User: The target is a phospholipase A2-like domain-containing protein from Bacillota.

Target sequence: MEKRRTRPLRGFCIFPGYKWCGPGCSGPGAPINDVDACCKAHDYCYRKYGSSCRCDRSFLDCLRPKVNSYSQKGRQAAIMYNYMKLKYRFTCTFFK

Starting binder: ESELERKKREFYREAKRSLKEQVRLIRALAKSEEDAREQKEQIFRMFYDLMHEDIGMTEEEFEEFLEEVL

Predicted complex (target, then binder):
Amino acid sequence: MEKRRTRPLRGFCIFPGYKWCGPGCSGPGAPINDVDACCKAHDYCYRKYGSSCRCDRSFLDCLRPKVNSYSQKGRQAAIMYNYMKLKYRFTCTFFK
Amino acid sequence: ESELERKKREFYREAKRSLKEQVRLIRALAKSEEDAREQKEQIFRMFYDLMHEDIGMTEEEFEEFLEEVL
Repeated sequence: MEKRRTRPLRGFCIFPGYKWCGPGCSGPGAPINDVDACCKAHDYCYRKYGSSCRCDRSFLDCLRPKVNSYSQKGRQAAIMYNYMKLKYRFTCTFFK
Repeated sequence: ESELERKKREFYREAKRSLKEQVRLIRALAKSEEDAREQKEQIFRMFYDLMHEDIGMTEEEFEEFLEEVL
């Protein structure tokens, strides 16, 4: 019997294997690790409240303890954290 | 010079510094040159969207911005 699993839905996930991190990268499926889980929560926050600074702040808080320089996951978290920190600073505080 | 123009220049400067660091991290993480290229392409798309939305950067201006980063 052929597998029922289809190709991943169209999306632009930034890291190999991730399901929820990146523009147009919104599942389906379980996040592959806790950094991807932060991205999933952020996507769901946007679905519920729209694009909002509260969602972005929560995403930063989720990512911050996962950032480090000594693991692949930690450096992936750093990439996402640094991007969102820049976005948050200039979209939610600096330009407002 | 207006306050808005000053803020846009500061954002441009900080975005450049941030993207340089992101590229460095991607290069350190990537398993191959192809993997690095794919991840860089994704982060470049994310930065373009941000720069376009926040300071009105055109595609042409973003290409120049990238040359300064790389």

Reply: Every structure and outcome here is computed, from predicted complexes assessed at their interface, and none is measured.

User: The first round makes E38->R and Q39->Y in the binder's second helix. What happens?

Reply: E38 has no consistent target contact, and Q39 grazes the target's loop residues I14, F15 and P16. Predicted binding is improved, and both replacements enter the parent sequence, the best design so far. Y39 rests against target P16, while R38 finds no regular partner. An aromatic ring on proline is a plausible gain, though neither replacement is tested alone.

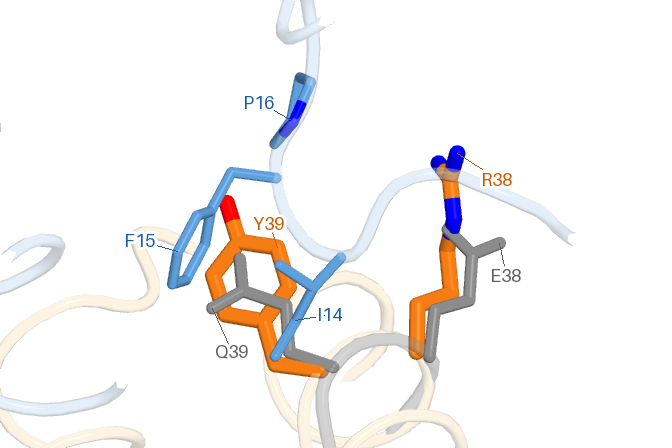
Binder Q39->Y and E38->R with target I14, F15 and P16; old side chains are gray, new ones orange and target residues blue. Only one of the repeated predictions is pictured each time, with dashes for its possible hydrogen bonds; the description keeps to bonds found in a majority of the models.

User: What about binder L4->I in the first helix and L50->W in the second?

Reply: L4 brushes target F95, and L50 lies against target Y83, L86 and K87. The pair ranks worse and is dropped. W50 keeps those neighbors and adds target F90 and T91, while I4 makes no lasting contact. The wider contact does not explain the loss.

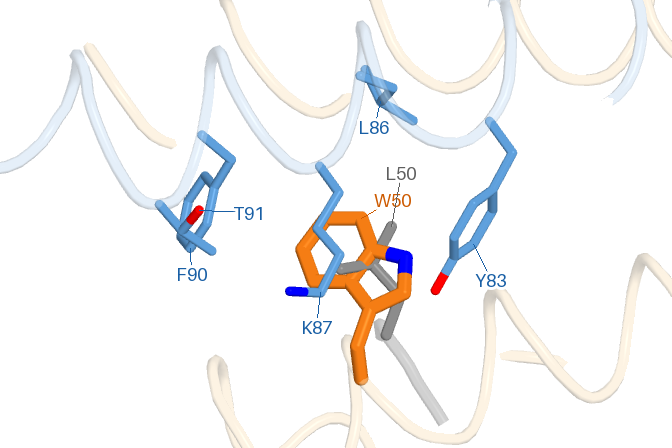
Binder L50->W with target Y83, L86, K87, F90 and T91.

User: And E21->L with L29->F, in the binder's first helix?

Reply: E21 skims target N82, and L29 meets target F15, Q72 and Q76. Predicted affinity is lower. L21 stays peripheral, and F29 lies on target R75, Q76 and I79, where a ring may be too bulky to fit well.

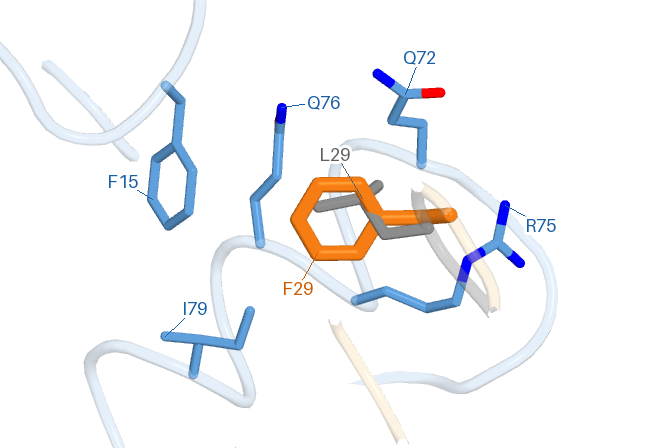
Binder L29->F with target F15, Q72, R75, Q76 and I79.

User: What does binder I26->W do in that same helix?

Reply: I26 only just reaches target I79. The variant is predicted to bind far worse. W26 gains no closer contact, and binder L29 trades target F15 for R75. The large ring probably disturbs the surrounding packing.

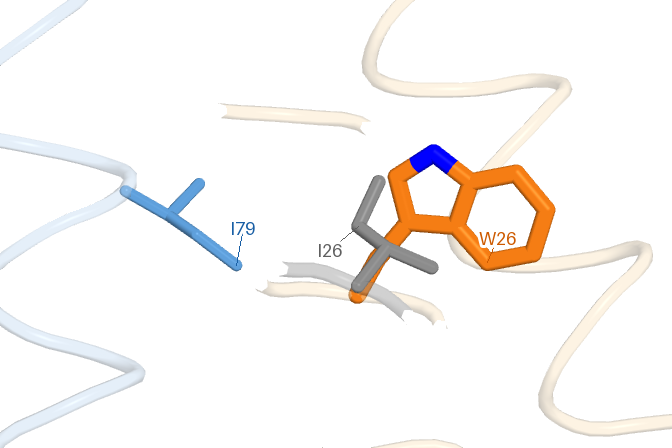
Binder I26->W beside target I79.

User: How about binder A15->R and L25->V, also in the first helix?

Reply: A15 lightly contacts target L86, while L25 covers target A78 and I79. This round ranks far worse, and the binder cannot be placed reliably, so there are no new contacts to interpret. Arginine may crowd a nonpolar surface, or valine may fall short of leucine's partners.

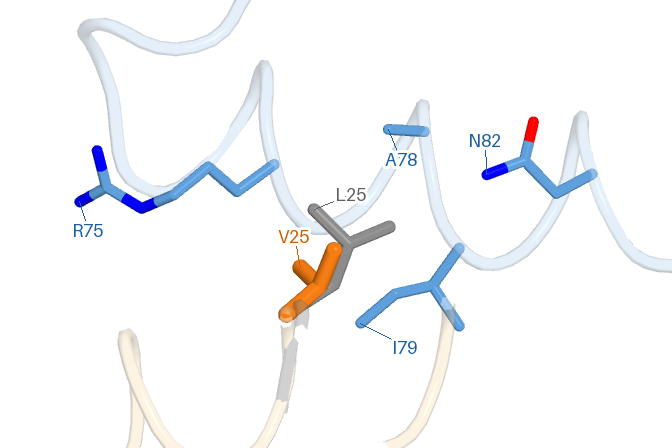
Binder L25->V, overlaid on the parent sequence's pose, with target R75, A78, I79 and N82.

User: What if the binder takes L25->H and I26->V?

Reply: L25 sits on target A78 and I79, with I26 at the edge of I79. Predicted binding is sharply reduced. H25 keeps only I79, V26 stays marginal, and binder I43 loses I79. Polar histidine is probably a poor match for this nonpolar patch.

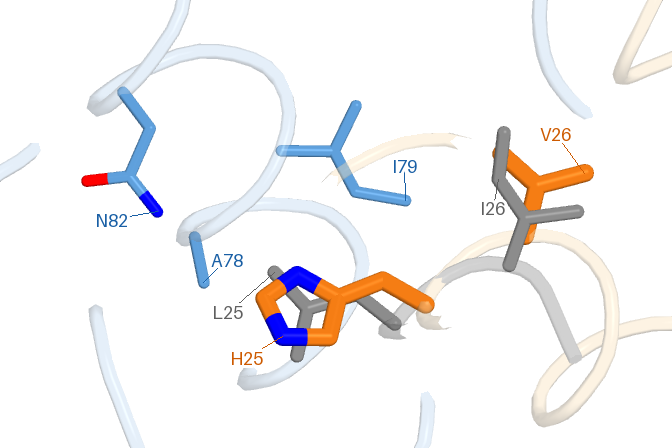
Binder L25->H and I26->V with target A78, I79 and N82.

User: And binder L25->F with L29->R?

Reply: L25 contacts target A78 and I79, and L29 contacts target F15, Q72 and Q76. Predicted affinity is much lower. The binder shifts, putting F25 against target R75 and A78, and R29 against target S69 and R75. Extra bulk and neighboring positive charges could both contribute.

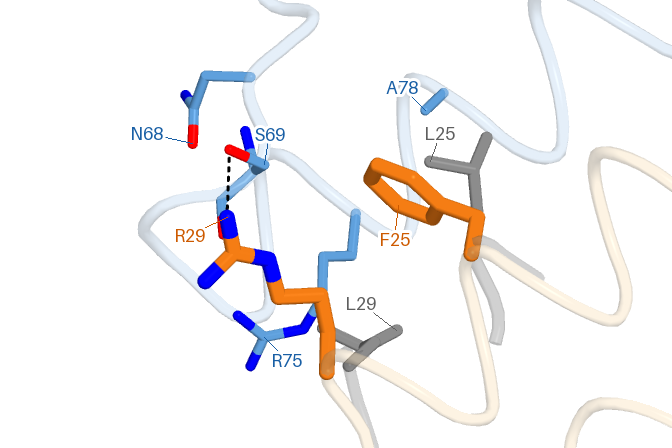
Binder L29->R and L25->F with target N68, S69, R75 and A78, the old binder overlaid on the new pose.

User: What comes of F47->A in the binder's second helix?

Reply: F47 presses against target Y83 and L86. The replacement is predicted to destabilize the complex greatly. A47 scarcely reaches Y83, and binder Q22 loses its packing and hydrogen bond with target I79. The ring likely fills a hydrophobic space and helps seat both helices.

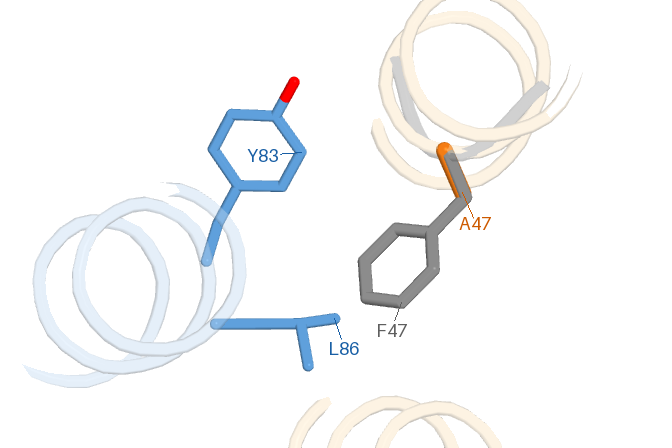
Binder F47->A with target Y83 and L86.

User: How do binder E14->F, in the first helix, and L50->Y fare?

Reply: E14 forms a salt bridge with target R89 and touches F90; L50 meets target Y83, L86 and K87. Together they rank far worse. F14 contacts target L86 and R89, while Y50 exchanges target Y83 for F90 and T91. The lost charge pair may be costly, as may the bulk at 50.

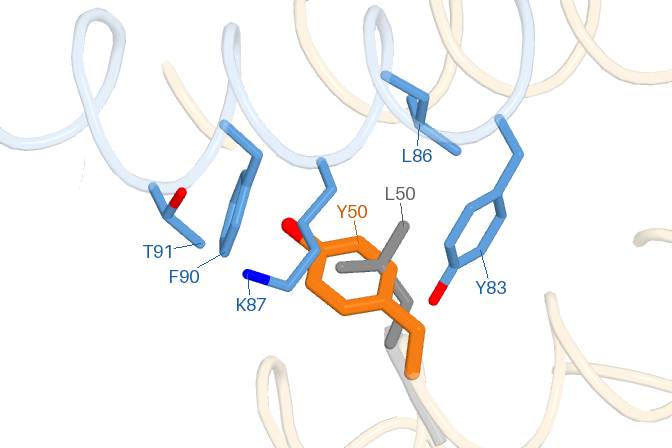
Binder L50->Y with target Y83, L86, K87, F90 and T91.

User: Suppose L50->Y comes with S18->Y, in the binder's first helix?

Reply: S18 grazes target N82 and L86, and L50 lies on target Y83, L86 and K87. Predicted binding is greatly reduced. Y18 meets target N82, Y83 and L86, while Y50 keeps K87 and hydrogen-bonds to target T91. Binder F47 loses Y83 and binder Q42 leaves target F12 and I14, suggesting that the rings displace existing packing.

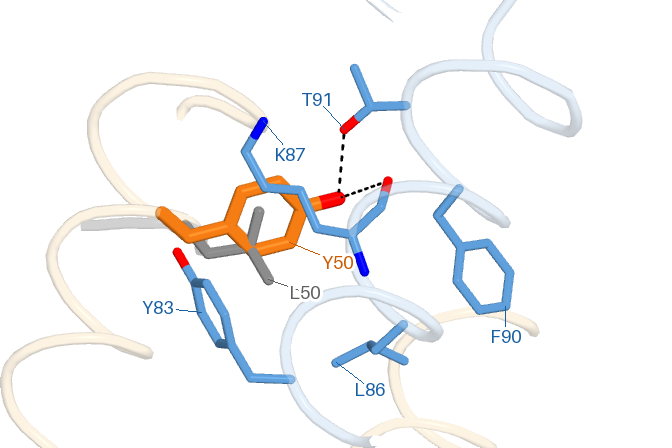
Binder L50->Y among target Y83, L86, K87, F90 and T91.

User: And binder S18->D alone?

Reply: S18 is just within reach of target N82 and L86. Predicted affinity is far lower. D18 lies against L86, while binder E10 and E14 lose their packing with target F94 and F90, respectively. Shielding a charge from water beside leucine is the likely cost.

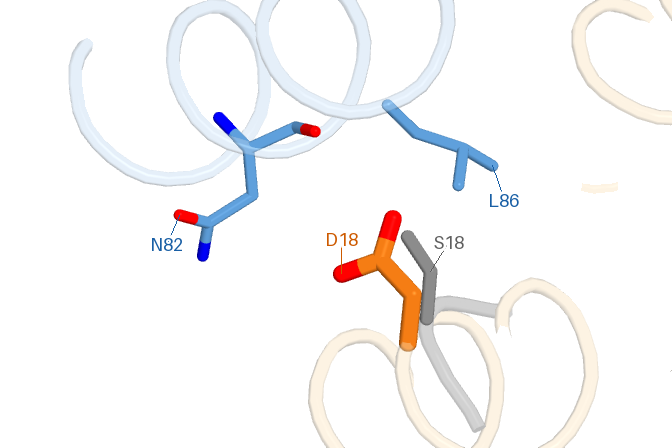
Binder S18->D with target N82 and L86.

User: What about L50->W with D54->T, along the binder's second helix?

Reply: L50 contacts target Y83, L86 and K87, and D54 brushes target T91 and F95. The design is predicted to bind much worse. T54 settles on F95, W50 swaps Y83 for target F90, and binder F11 loses L86. Large rings at 50 look unfavorable, though each has come with another replacement.

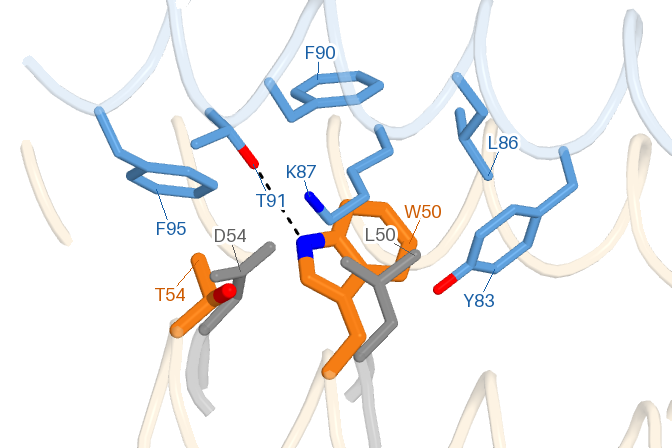
Binder L50->W and D54->T with target Y83, L86, K87, F90, T91 and F95.

User: What follows from binder Q42->I and R45->Y in that helix?

Reply: Q42 rests on target F12 and I14, while R45 skims target G11, F12 and P23. Predicted binding is essentially unchanged, so the parent sequence stays. I42 contacts target I14 and P23, and Y45 also meets P23, perhaps offsetting the loss of F12.

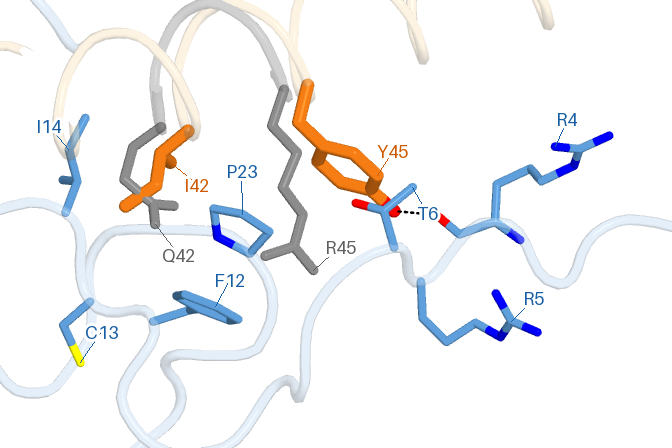
Binder Q42->I and R45->Y with target residues including F12, C13, I14 and P23.

User: And binder I26->L with R45->P?

Reply: Both have only glancing contacts, I26 with target I79 and R45 with target G11, F12 and P23. The pair ranks much worse. L26 moves onto I79, P45 has no consistent partner, and binder Q22 loses its hydrogen bond to the I79 backbone. Proline lacks a backbone NH and may distort the second helix.

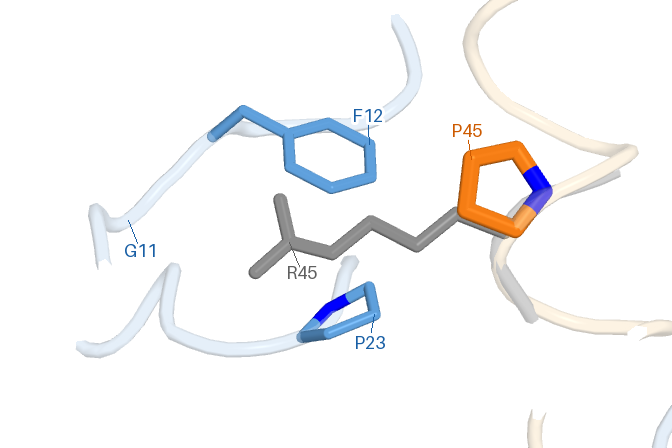
Binder R45->P with target G11, F12 and P23.

User: What does binder L29->V do?

Reply: L29 touches target F15, Q72 and Q76. Predicted affinity is higher, and V29 joins the parent sequence. It nestles against target R75 and Q76, and its backbone hydrogen-bonds to target Q72. The compact, beta-branched side chain probably lets the helix sit more favorably.

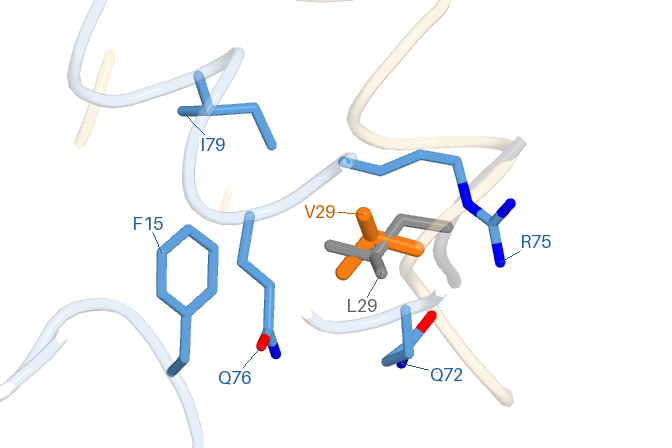
Binder L29->V with target F15, Q72, R75, Q76 and I79.

User: How about Q42->H and M46->I in the binder's second helix?

Reply: Q42 now contacts target I14, and M46 spans target P23 and Y83. The pair is predicted to destabilize the complex severely. H42 adds target F12, and I46 keeps both partners, so local contacts do not explain it. Farther off, binder R6 loses target F94 and binder K7 loses target F90, which may reflect altered seating.

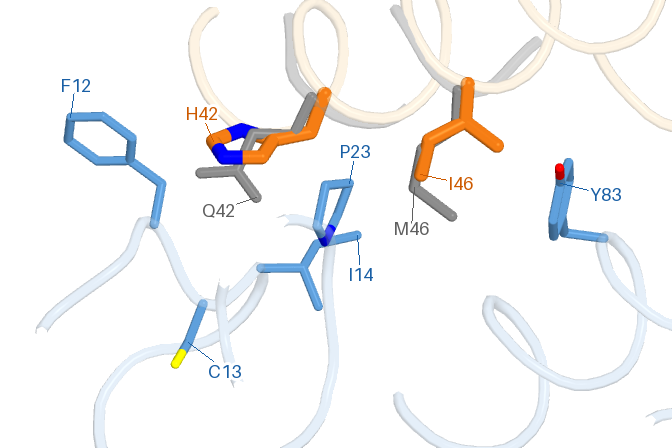
Binder Q42->H and M46->I with target F12, C13, I14, P23 and Y83.

User: And F11->Y with V29->Y in the binder's first helix?

Reply: F11 lies on target L86 and F90; V29 engages target Q72, R75 and Q76. Predicted binding is strongly reduced. Y11 trades L86 for target F95, and binder K7 moves its hydrogen bond from the backbone of target F90 to that of F94. Y29 keeps its neighbors but hydrogen-bonds to Q76 instead of Q72. The hydroxyl at 11 or the bulk at 29 could be responsible.

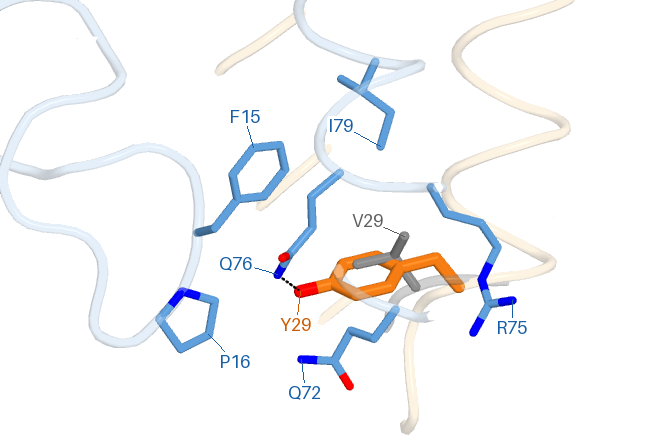
Binder V29->Y with target F15, P16, Q72, R75, Q76 and I79.

User: What about binder V29->I?

Reply: V29 touches target R75 and Q76 and bonds through its backbone to Q72. The variant ranks about the same, and valine stays. I29 retains that bond and contacts target F15, Q72, R75 and I79, suggesting that either beta-branched hydrophobic residue fits.

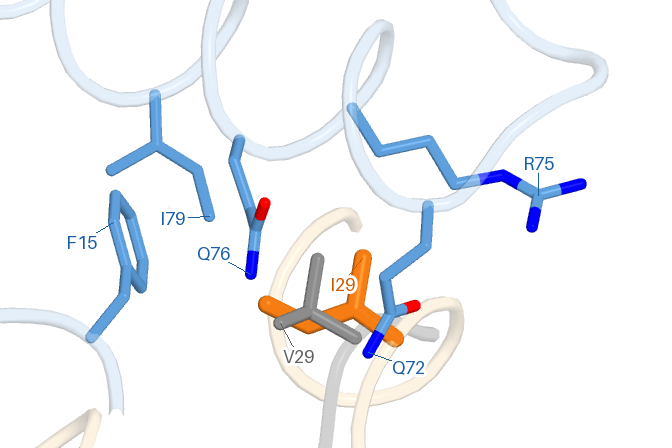
Binder V29->I with target F15, Q72, R75, Q76 and I79.

User: How do binder Y39->I and F47->Y fare?

Reply: Y39 now lies on target F15 and P16, and F47 on target Y83 and L86. This design is predicted to bind better and becomes the parent sequence. I39 keeps F15, and Y47 keeps both partners. Tyrosine preserves the ring that alanine removes, but the contacts neither explain the gain nor assign it to one replacement.

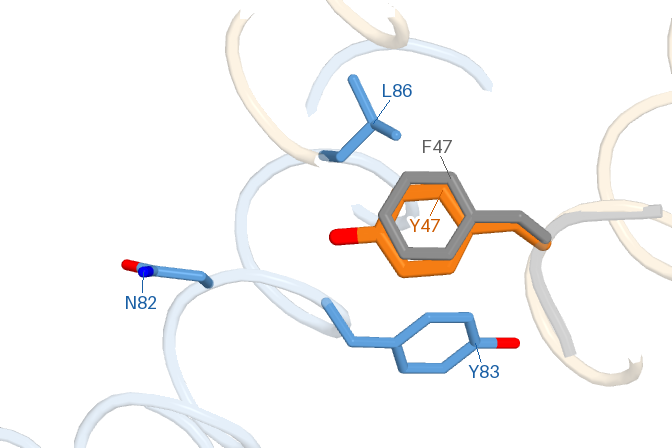
Binder F47->Y with target N82, Y83 and L86.

User: Which design is best overall?

Reply: The one carrying L29->V, E38->R, Q39->I and F47->Y. It ranks far better than the start, and its interface is predicted with confidence.

Final binder: ESELERKKREFYREAKRSLKEQVRLIRAVAKSEEDARRIKEQIFRMYYDLMHEDIGMTEEEFEEFLEEVL

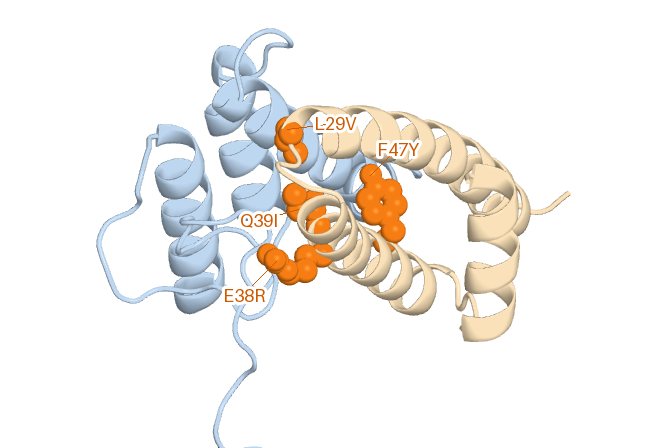
The final complex, with the target pale blue, the binder pale orange and side chains that differ from the start as orange spheres.

User: What does this target want from a binder?

Reply: The predictions favor two helices covering the target's helical face from Q72 to T91 and the loops beside it. On the binder's first helix, they favor valine or isoleucine at 29 near target Q72 and R75, leucine at 25 on target A78 and I79, and phenylalanine at 11 on target L86 and F90. Polar contacts accompany these: binder K7 and Q22 hydrogen-bond to the backbone of target F90 and I79, respectively, and binder E10 pairs with target R89.

On the second helix, they favor an aromatic ring at 47 against target Y83 and L86, flanked by binder M46 and L50. Hydrophobic residues at 39 and 43 cover target F15 and I14.

Single replacements argue against tryptophan at binder position 26, aspartate at 18 and alanine at 47. Paired ones argue, less conclusively, against large rings at 29 or 50, proline at 45, and replacing binder F11, E14, L25 or M46. Touching more of the target does not by itself improve predicted binding.